Researcher: The target is an HTH asnC-type domain-containing protein from Cerasibacillus, possibly just one domain of it: MACVNDTQLSGTDKKILAVIKNKALSTEKIAEEVGLPLFKVRSRLRELKSNGYIIEKDSLYQVNPTVNEE

The starting antibody Fv, numbered sequentially along each chain, is: VH: DVKLVESGGGLVKLGGSLKLSCAASGFTFSKSIMSWVRQTPEKRLELVATIDNSGDEAYHPDTMKGRFTISRDNAKNTLYLQMSSLKSEDTALYYCARTAPGYSFAFDYWGQGTTLTVSS VL: DVVMTQTPLSLPVSLGDPASISCRSSQSLLSSEGNTYLHWYLQKPGQSPKLLIYKVSNRFSGVPDKFSGSGSGTDFTLKISRVEAEDQGVYFCSQHLEGPITFGGGTKLEIK

Folding the sequences together gives this model.
């Protein structure tokens, strides 16, 4: 499983990853907790998923369990 | 009692600048996503800008980019819109709006608006 | 940008009659998670817009049950079962799925 370089993560990306570190959340809940507009969070989740940081399971997002642990 | 009160509108010449303010009360402003939405004389509604709860991230549609800057001061419960290089199409009624995550991120409260008129 | 098209632009209605307003989006408003971010706002004469219906069919707090929303994908409808004088104003649909958030052109409802 590929590790993604932390220097490519935005501050927004790090907030999202922190929110789902130990739980799986819907897009709406992530956006509510990080305090960002829905469309912005949707864009970042797509990118994080494409880059392997997160997975989507049953319409919930969680940290990819095969990525380096934090 | 959510309350949003816009101010700072007026008559400005082409190419001019103006700063709008929106005073917020009745809710935890620092936890809320805020937007500016304008209504043209033709009654069309357009998003002008959106800002996250902390003020760290702003979004401006391409048509506004480079001329308008949204900002906030959470200590003063105030939202701002700095406008520059004003054009005639910027003539509109400018609303401050709150995003409601509990209502599927709809705009659940709008202020009364402040009018900007750009004269030739 | 997602284009929102409303019809009709002007809707004169007799007092007590039903009304129906159509909203069409240029692309599906359905998220991969099964949510449809289509909202309706009402702007009464001399007032700012107010949230009426969120997520297609859910009435905002205090909105009477004579208002109902329906639709899916790209086609949406707002219905008013019996129009009263206080229902006059401009109705806007809006999509909040994609940035920038965009609005329909509005439908002006008035008693004829």
């Amino acid at each position: 499983m590929a590790c993604v370089n932390d220097t490519q993560l935005s501050g927004t990306d790090k907030k999202i990853l922190a929110v789902i570190k130990n739980k799986a959340l819907s897009t709406e809940k992530i956006a509510e907790e990080v305090g960002l507009p829905l469309f912005k969070v949707r864009s970042r989740l797509r990118e994080l998923k494409s880059n392997g940081y997160i997975i989507e399971k049953d319409s919930l997002y969680q940290v990819n369990p095969t990525v380096n642990e934090e | 009692d959510v309350k949003l009160v816009e101010s700072g509108g007026g008559l400005v010449k082409l190419g001019g600048s103006l700063k709008l303010s929106c005073a917020a009360s009745g809710f935890t402003f620092s936890k809320s996503i805020m937007s500016w939405v304008r209504q043209t004389p033709e009654k069309r509604l357009e998003l002008v800008a959106t800002i996250d709860n902390s003020g760290d991230e702003a979004y401006h549609p391409d048509t506004m980019k480079g001329r308008f800057t949204i900002s906030r001061d959470n200590a003063k419960n105030t939202l701002y819109l700095q406008m520059s290089s004003l054009k005639s199409e910027d003539t509109a009624l400018y609303y401050c709006a709150r995003t409601a995550p509990g209502y599927s991120f709809a705009f659940d409260y709008w202020g009364q608006g402040t009018t900007l008129t750009v004269s030739s | 940008d997602v284009v929102m098209t409303q019809t009709p632009l002007s809707l004169p209605v007799s007092l007590g009659d039903p009304a129906s307003i159509s909203c069409r989006s240029s692309q599906s408003l359905l998220s991969s998670e099964g949510n449809t971010y289509l909202h309706w706002y009402l702007q009464k004469p001399g007032q700012s817009p107010k949230l009426l219906i969120y997520k297609v069919s859910n009435r905002f707090s205090g909105v009477p049950d004579k208002f109902s929303g329906s639709g899916s994908g790209t086609d949406f409808t707002l219905k008013i079962s019996r129009v009263e004088a206080e229902d006059q104003g401009v109705y806007f649909c809006s999509q909040h799925l994609e940035g920038p958030i965009t609005f329909g052109g509005g439908t002006k409802l008035e008693i004829k």

Modeller: All structures here are modelled, and the binding outcomes are predicted from them rather than measured.

Researcher: The first trial makes heavy-chain S54→Q and A58→P in CDR-H2. S54 grazes target K15, and A58 has no lasting contact. Is this variant a stronger or weaker binder than the starting design?

Modeller: Stronger, by prediction, so it becomes the running best. Q54 makes no lasting contact, but the P58 backbone hydrogen-bonds to target K40. Heavy-chain E57 gains a salt bridge and backbone hydrogen bond to K40, and heavy-chain T50 reaches target F39. Proline may steady the loop, though the credit belongs to the pair.

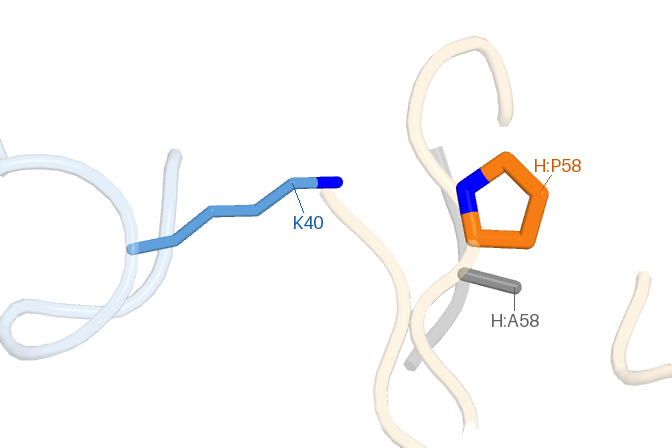
Heavy-chain A58→P beside target K40, with the old side chain gray, the new one orange and the target blue. Dashes in these pictures mark polar contacts in a single prediction; the text follows the consensus of the predictions, so the two can differ.

Researcher: Next come heavy-chain I33→L and light-chain Y37→H. In CDR-H1, I33 rests on the target's G35, L36 and P37 loop. In CDR-L1, Y37 hydrogen-bonds to target E28 and lies against L38. Do these substitutions reduce affinity?

Modeller: Yes, predicted affinity falls sharply. H37 keeps the tyrosine's contacts, but L33 loses target G35, and heavy-chain N53 loses its backbone hydrogen bond there. Leucine branches farther from the backbone than isoleucine and may fit this loop less well.

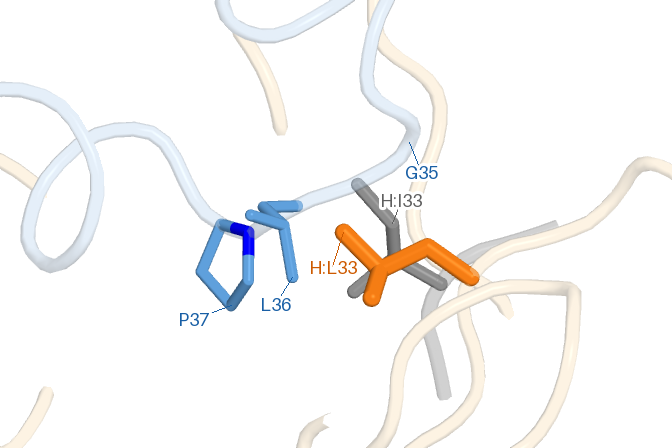
Heavy-chain I33→L with target G35, L36 and P37.

Researcher: Heavy-chain P58, with its backbone bond to target K40, and light-chain G99, which brushes target F39 from CDR-L3, change next. Is binding worse or better with P58→I and G99→N?

Modeller: Much worse in the model. N99 settles against target F39, but I58 gives up the K40 bond and only skims F39. Heavy-chain D56 and E57 also lose their bonds to target K15 and T12, suggesting that CDR-H2 sits differently.

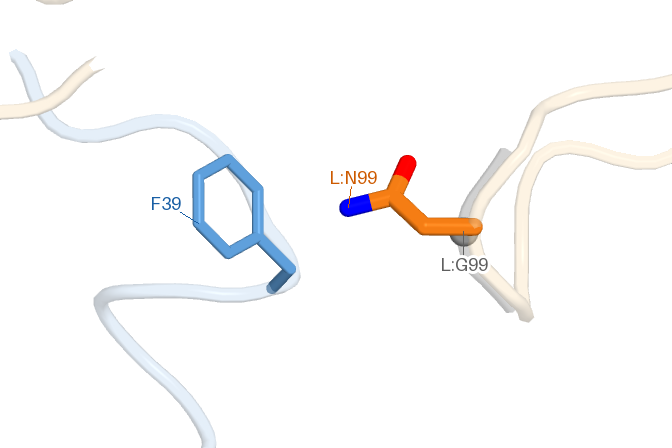
Light-chain G99→N near target F39, with the old binder overlaid on the new pose.

Researcher: Heavy-chain N53 forms a backbone-to-backbone hydrogen bond with target G35, and light-chain S31 lightly touches target R42. Would N53→K with S31→I be preferred over the running best?

Modeller: No, they are predicted to bind about equally, so the running best stays. K53 keeps the G35 bond, which needs no particular side chain, and adds one to the backbone of target E33. I31 leans on target R42, and heavy-chain Q54 bonds to target K15. The extra contacts bring no evident gain.

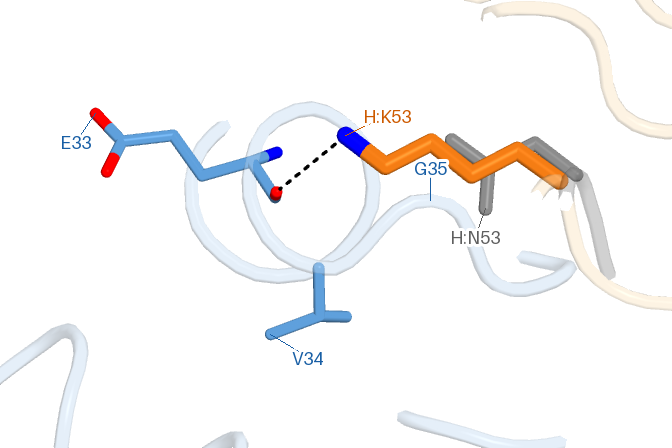
Heavy-chain N53→K with target E33, V34 and G35.

Researcher: Heavy-chain D52 sits against target L36, and heavy-chain D56 forms a salt bridge with target K15. Do D52→E and D56→A do anything to binding?

Modeller: Yes, they greatly weaken predicted binding. E52 still touches L36, but A56 has no lasting contact. Losing the salt bridge is a plausible cost, as is fitting a longer acid beside a hydrophobic leucine.

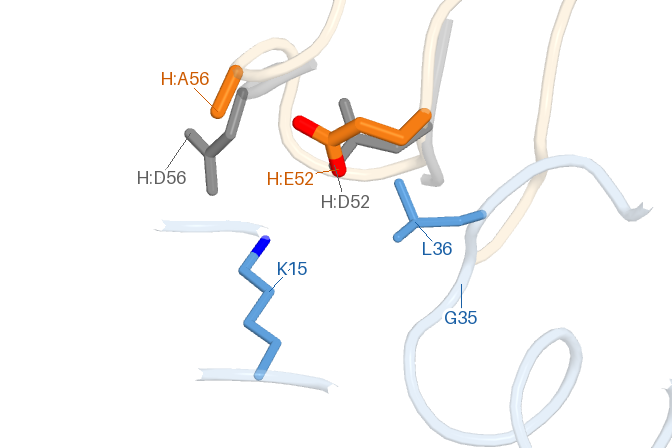
Heavy-chain D52→E and D56→A with target K15, G35 and L36.

Researcher: Heavy-chain Y59 lies against target F39, while light-chain E98 pairs with target R42 and R46. Is the Y59→F, E98→G variant stronger or weaker than the running best?

Modeller: Weaker, the model says. F59 preserves the aromatic contact, but G98 merely brushes F39, and heavy-chain E57 loses its backbone bond to target K40. Removing the acid that answers the arginines is the likelier cause.

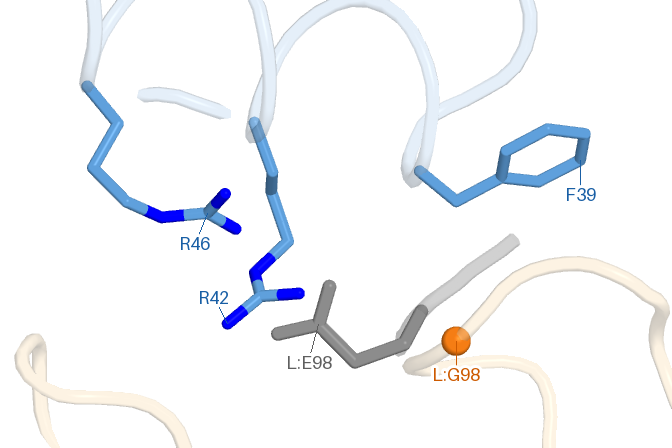
Light-chain E98→G with target F39, R42 and R46.

Researcher: In CDR-H3, heavy-chain F105 covers target E28, A31 and L38. Does F105→L, together with light-chain G99→N at the edge of target F39, reduce affinity?

Modeller: Yes, predicted affinity drops steeply. The complex is too uncertain to read contacts from. Leucine may be too small to replace the ring across that helical surface, but N99 also appeared in an earlier large loss.

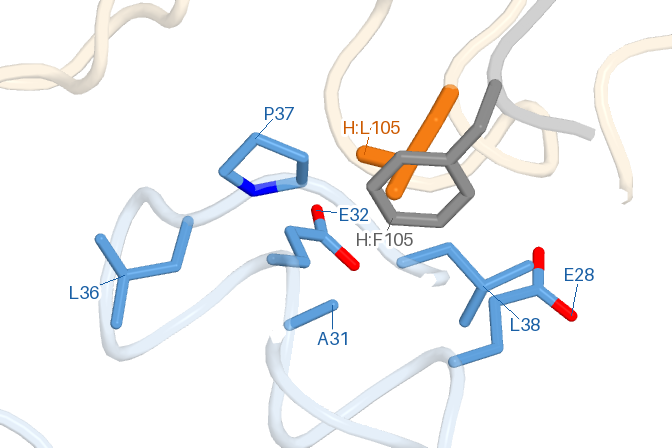
Heavy-chain F105→L with target E28, A31, E32, L36, P37 and L38.

Researcher: Heavy-chain D52→E returns beside target L36, now with light-chain L97→V. L97 touches target R42 and hydrogen-bonds to it through the backbone. Is binding worse or better?

Modeller: Predicted binding is far worse, and no reliable arrangement emerges, so contacts cannot explain it. Both E52 variants fare badly, which casts suspicion on the longer acid without clearing V97.

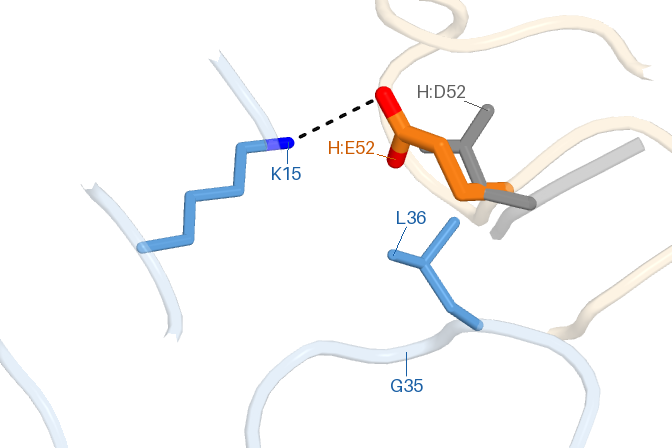
Heavy-chain D52→E with target K15, G35 and L36.

Researcher: Light-chain E33 hydrogen-bonds to the side chain and backbone of target T27, and touches S26 and S59. Would E33→D, with light-chain G99→S near target F39, be preferred?

Modeller: No, the running best is predicted to bind better. S99 meets F39, but D33 loses the T27 bonds and sits near target E28, a like charge. Aspartate is probably too short for the job. Heavy-chain T50 and light-chain I101 also slip off F39.

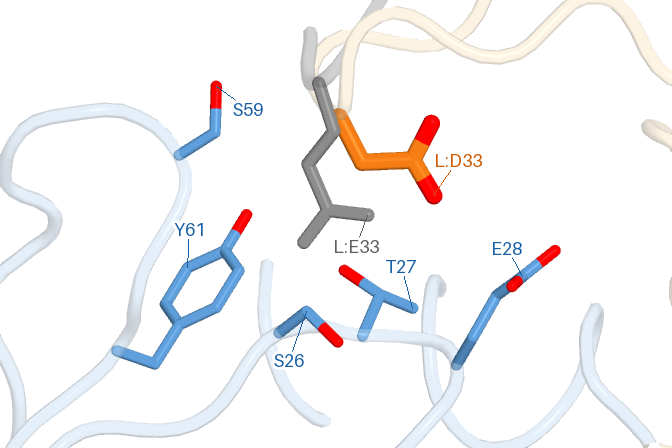
Light-chain E33→D with target S26, T27, E28, S59 and Y61.

Researcher: Do heavy-chain D52→T and Y59→F, where the old residues rest on target L36 and F39 respectively, do anything to binding?

Modeller: Yes, they weaken it in the model. Both new residues keep those contacts, but heavy-chain T50 leaves F39 and heavy-chain E57 loses its backbone bond to target K40. A small shift of CDR-H2 could be responsible, from either substitution.

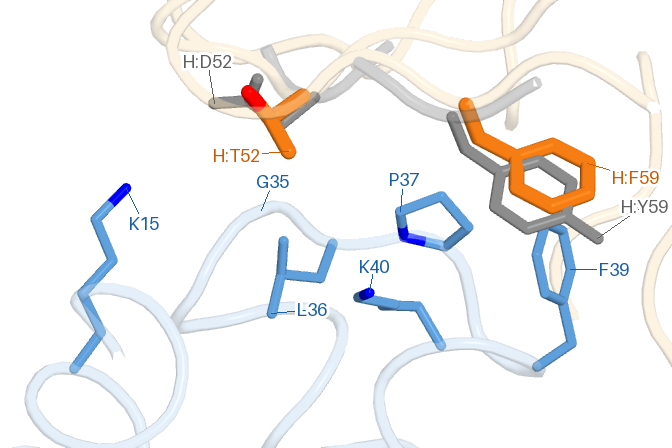
Heavy-chain D52→T and Y59→F with target K15, G35, L36, P37, F39 and K40.

Researcher: Heavy-chain T50 touches target P37 and F39, and light-chain E33 holds target T27. Is the T50→F, E33→D variant stronger or weaker?

Modeller: Much weaker, as computed. F50 extends its contacts to target K40, while D33 only skims T27, E28 and S59. Heavy-chain E57 loses its backbone bond to K40, and light-chain E98 its bridge to target R46. The bulky ring may displace its neighbours, compounding the lost T27 bonds.

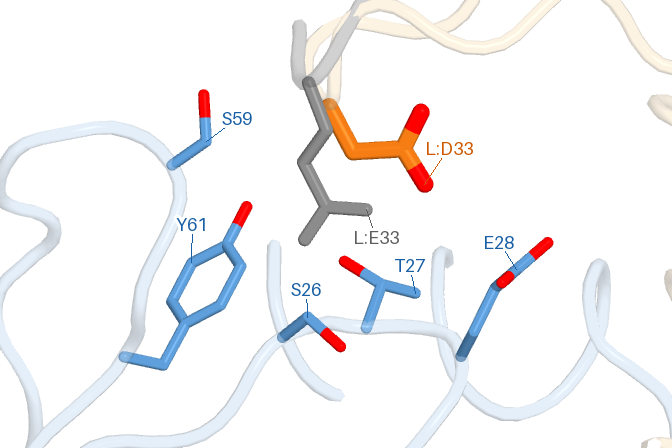
Light-chain E33→D with target S26, T27, E28, S59 and Y61.

Researcher: Now take heavy-chain D52→S and light-chain G99→P. D52 is against target L36, and G99 just reaches target F39. Does this reduce affinity?

Modeller: No, predicted affinity rises, and this becomes the running best. S52 keeps L36, and P99 lies against F39. A small, neutral serine may suit the leucine better than an acid or branched threonine, while proline offers F39 a rigid, nonpolar ring. The gain comes despite losing the backbone bond from heavy-chain E57 to target K40, the bridge from light-chain E98 to target R46, and light-chain I101's contact with F39.

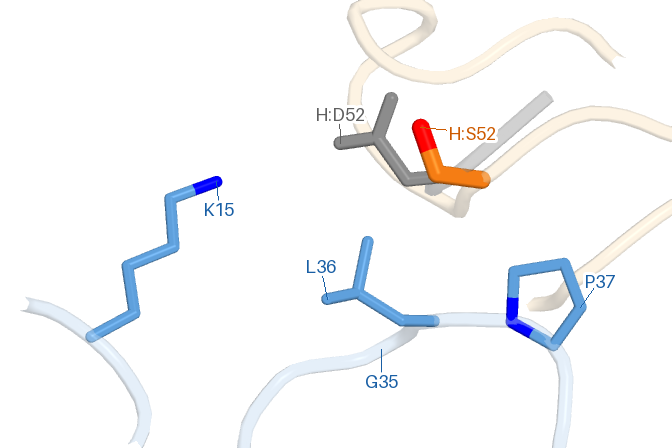
Heavy-chain D52→S with target K15, G35, L36 and P37.

Researcher: Light-chain E98 now bridges to target R42, and light-chain P99 touches target F39. Is binding worse or better with E98→D and P99→D?

Modeller: Worse, by prediction. Both contacts survive, but heavy-chain E57 loses its salt bridge to target K40. A charged residue is probably a poor partner for the F39 ring, and the shorter acid at 98 may contribute.

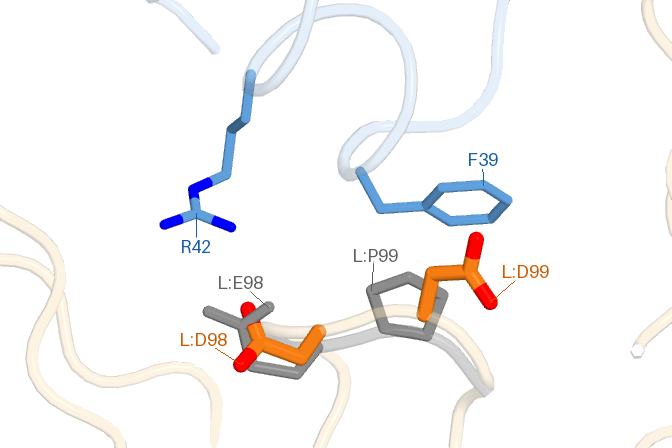
Light-chain E98→D and P99→D with target F39 and R42.

Researcher: Heavy-chain I33 spans target G35, L36 and P37, while light-chain N35 grazes target E28. Would I33→P with N35→L be preferred?

Modeller: No, the model favours the running best by a wide margin. L35 still only grazes E28, and P33 retains just P37. Heavy-chain S104 and light-chain K55 gain polar bonds to E28, which apparently cannot make up for poorer coverage of the target loop.

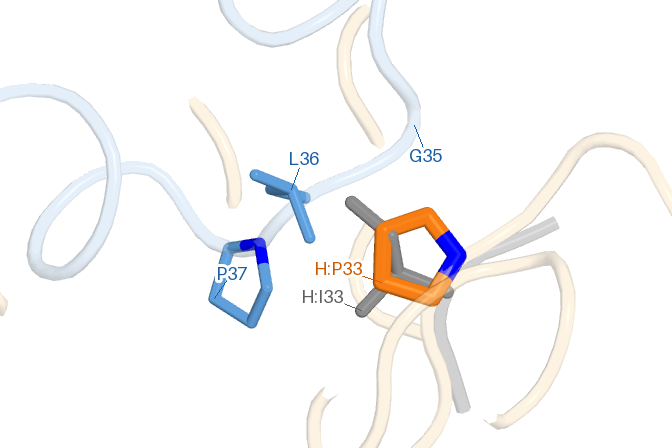
Heavy-chain I33→P with target G35, L36 and P37.

Researcher: Heavy-chain I33, on that same loop, is paired next with heavy-chain G102, which has no lasting contact. Do I33→V and G102→S do anything to binding?

Modeller: Yes, they strengthen predicted binding, giving a new running best. V33 keeps target G35, L36 and P37, and S102 stays clear of the target, so contacts do not explain the gain. Valine shares isoleucine's branching near the backbone, which may be why it covers the loop where leucine and proline do not.

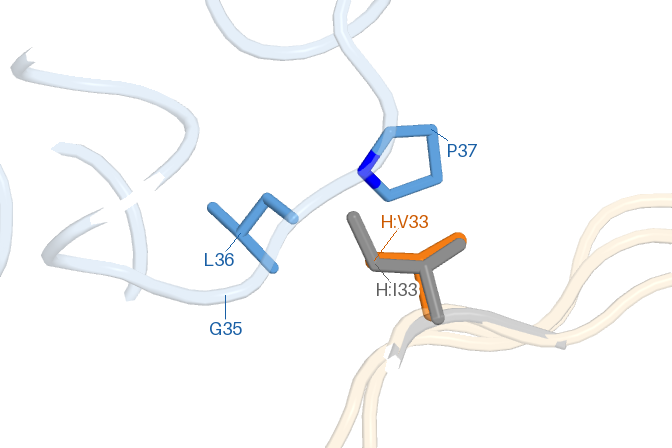
Heavy-chain I33→V with target G35, L36 and P37.

Researcher: Heavy-chain Y59 rests on target F39, and light-chain K55 in CDR-L2 brushes target E28. Is the Y59→F, K55→D variant stronger or weaker?

Modeller: Neither; it is predicted to be about on par, and the running best stays. F59 keeps F39, and D55 has no lasting contact. The tyrosine hydroxyl looks dispensable here, hinting that the earlier F59 losses owe more to the accompanying substitutions.

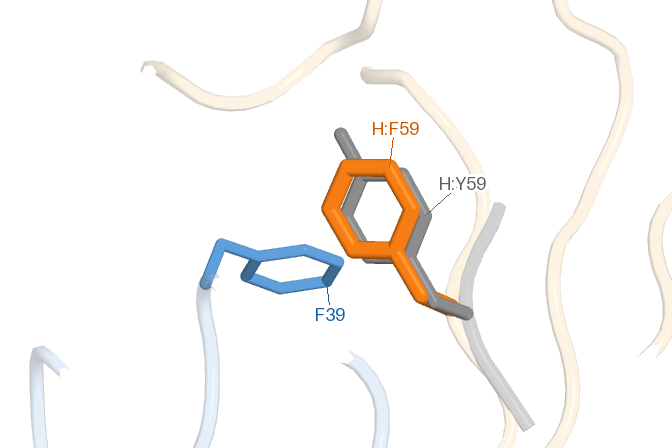
Heavy-chain Y59→F with target F39.

Researcher: Heavy-chain P101 touches target E32, and light-chain E98 pairs with target R42. Do P101→K and E98→D reduce affinity?

Modeller: Yes, modelled affinity decreases. D98 keeps the salt bridge. K101 touches target E28, K29 and E32, but forms no salt bridge and brings its charge close to K29. Repulsion or lost loop rigidity may matter, though D98 features in another loss too.

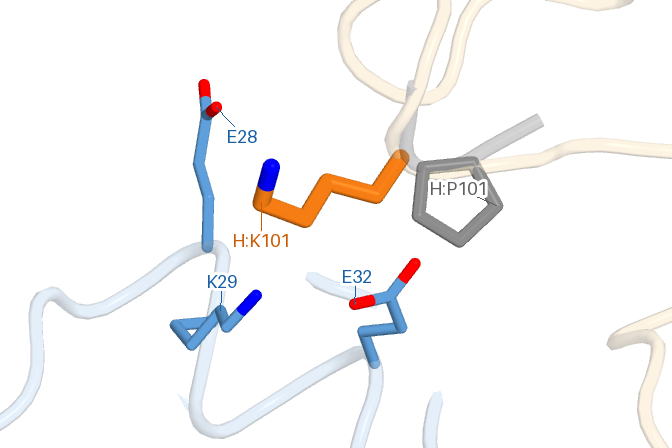
Heavy-chain P101→K with target E28, K29 and E32.

Researcher: Heavy-chain F105 covers target E28, A31 and L38. Light-chain Y37 also touches E28 and L38, hydrogen-bonding to E28. Is binding worse or better with F105→N and Y37→F?

Modeller: Far worse in the prediction. N105 retains only L38, and F37 keeps its packing but has no hydroxyl for E28. The pair likely strips both nonpolar cover and a polar anchor from one patch.

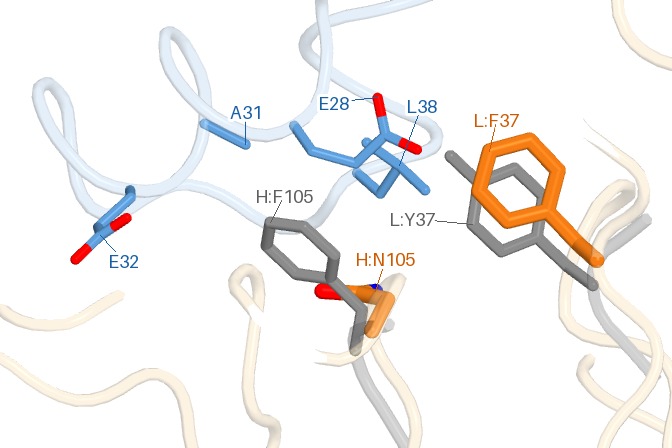
Heavy-chain F105→N and light-chain Y37→F with target E28, A31, E32 and L38.

Researcher: Which design comes out best overall?

Modeller: The one carrying heavy-chain I33→V, D52→S, S54→Q, A58→P and G102→S with light-chain G99→P. It is predicted to bind far better than the start, with a confidently modelled interface: VH: DVKLVESGGGLVKLGGSLKLSCAASGFTFSKSVMSWVRQTPEKRLELVATISNQGDEPYHPDTMKGRFTISRDNAKNTLYLQMSSLKSEDTALYYCARTAPSYSFAFDYWGQGTTLTVSS VL: DVVMTQTPLSLPVSLGDPASISCRSSQSLLSSEGNTYLHWYLQKPGQSPKLLIYKVSNRFSGVPDKFSGSGSGTDFTLKISRVEAEDQGVYFCSQHLEPPITFGGGTKLEIK

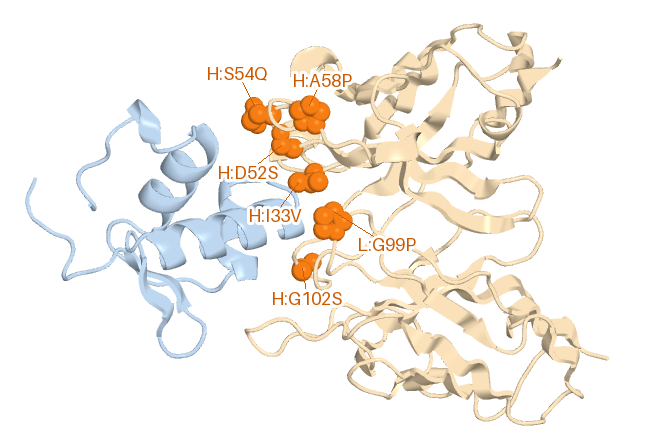
The final complex, with the target pale blue, the binder pale orange and side chains that differ from the start as orange spheres.

Researcher: What does this target want from a binder?

Modeller: The predictions favour close cover of target G35 through F39, though paired substitutions leave individual credit uncertain. On that stretch, they favour valine or isoleucine at heavy-chain 33, compact heavy-chain T50 and S52, and the backbone bond from heavy-chain 53. Target F39 suits an aromatic ring at heavy-chain 59 and proline at light-chain 99. The E28, A31 and L38 patch suits heavy-chain F105 and the hydrogen-bonding light-chain Y37.

Around this core, they favour acids at heavy-chain 56 and 57 for target K15 and K40, with P58 alongside. They also favour full-length glutamates at light-chain 98 for target R42 and light-chain 33 for target T27 and, in the final model, Y61.

They disfavour bulk at heavy-chain 50 or 52, shrinking heavy-chain F105, shortening or removing those acids, polar residues at light-chain 99, and a positive charge beside target K29. Extra contacts alone do not reliably improve predicted binding.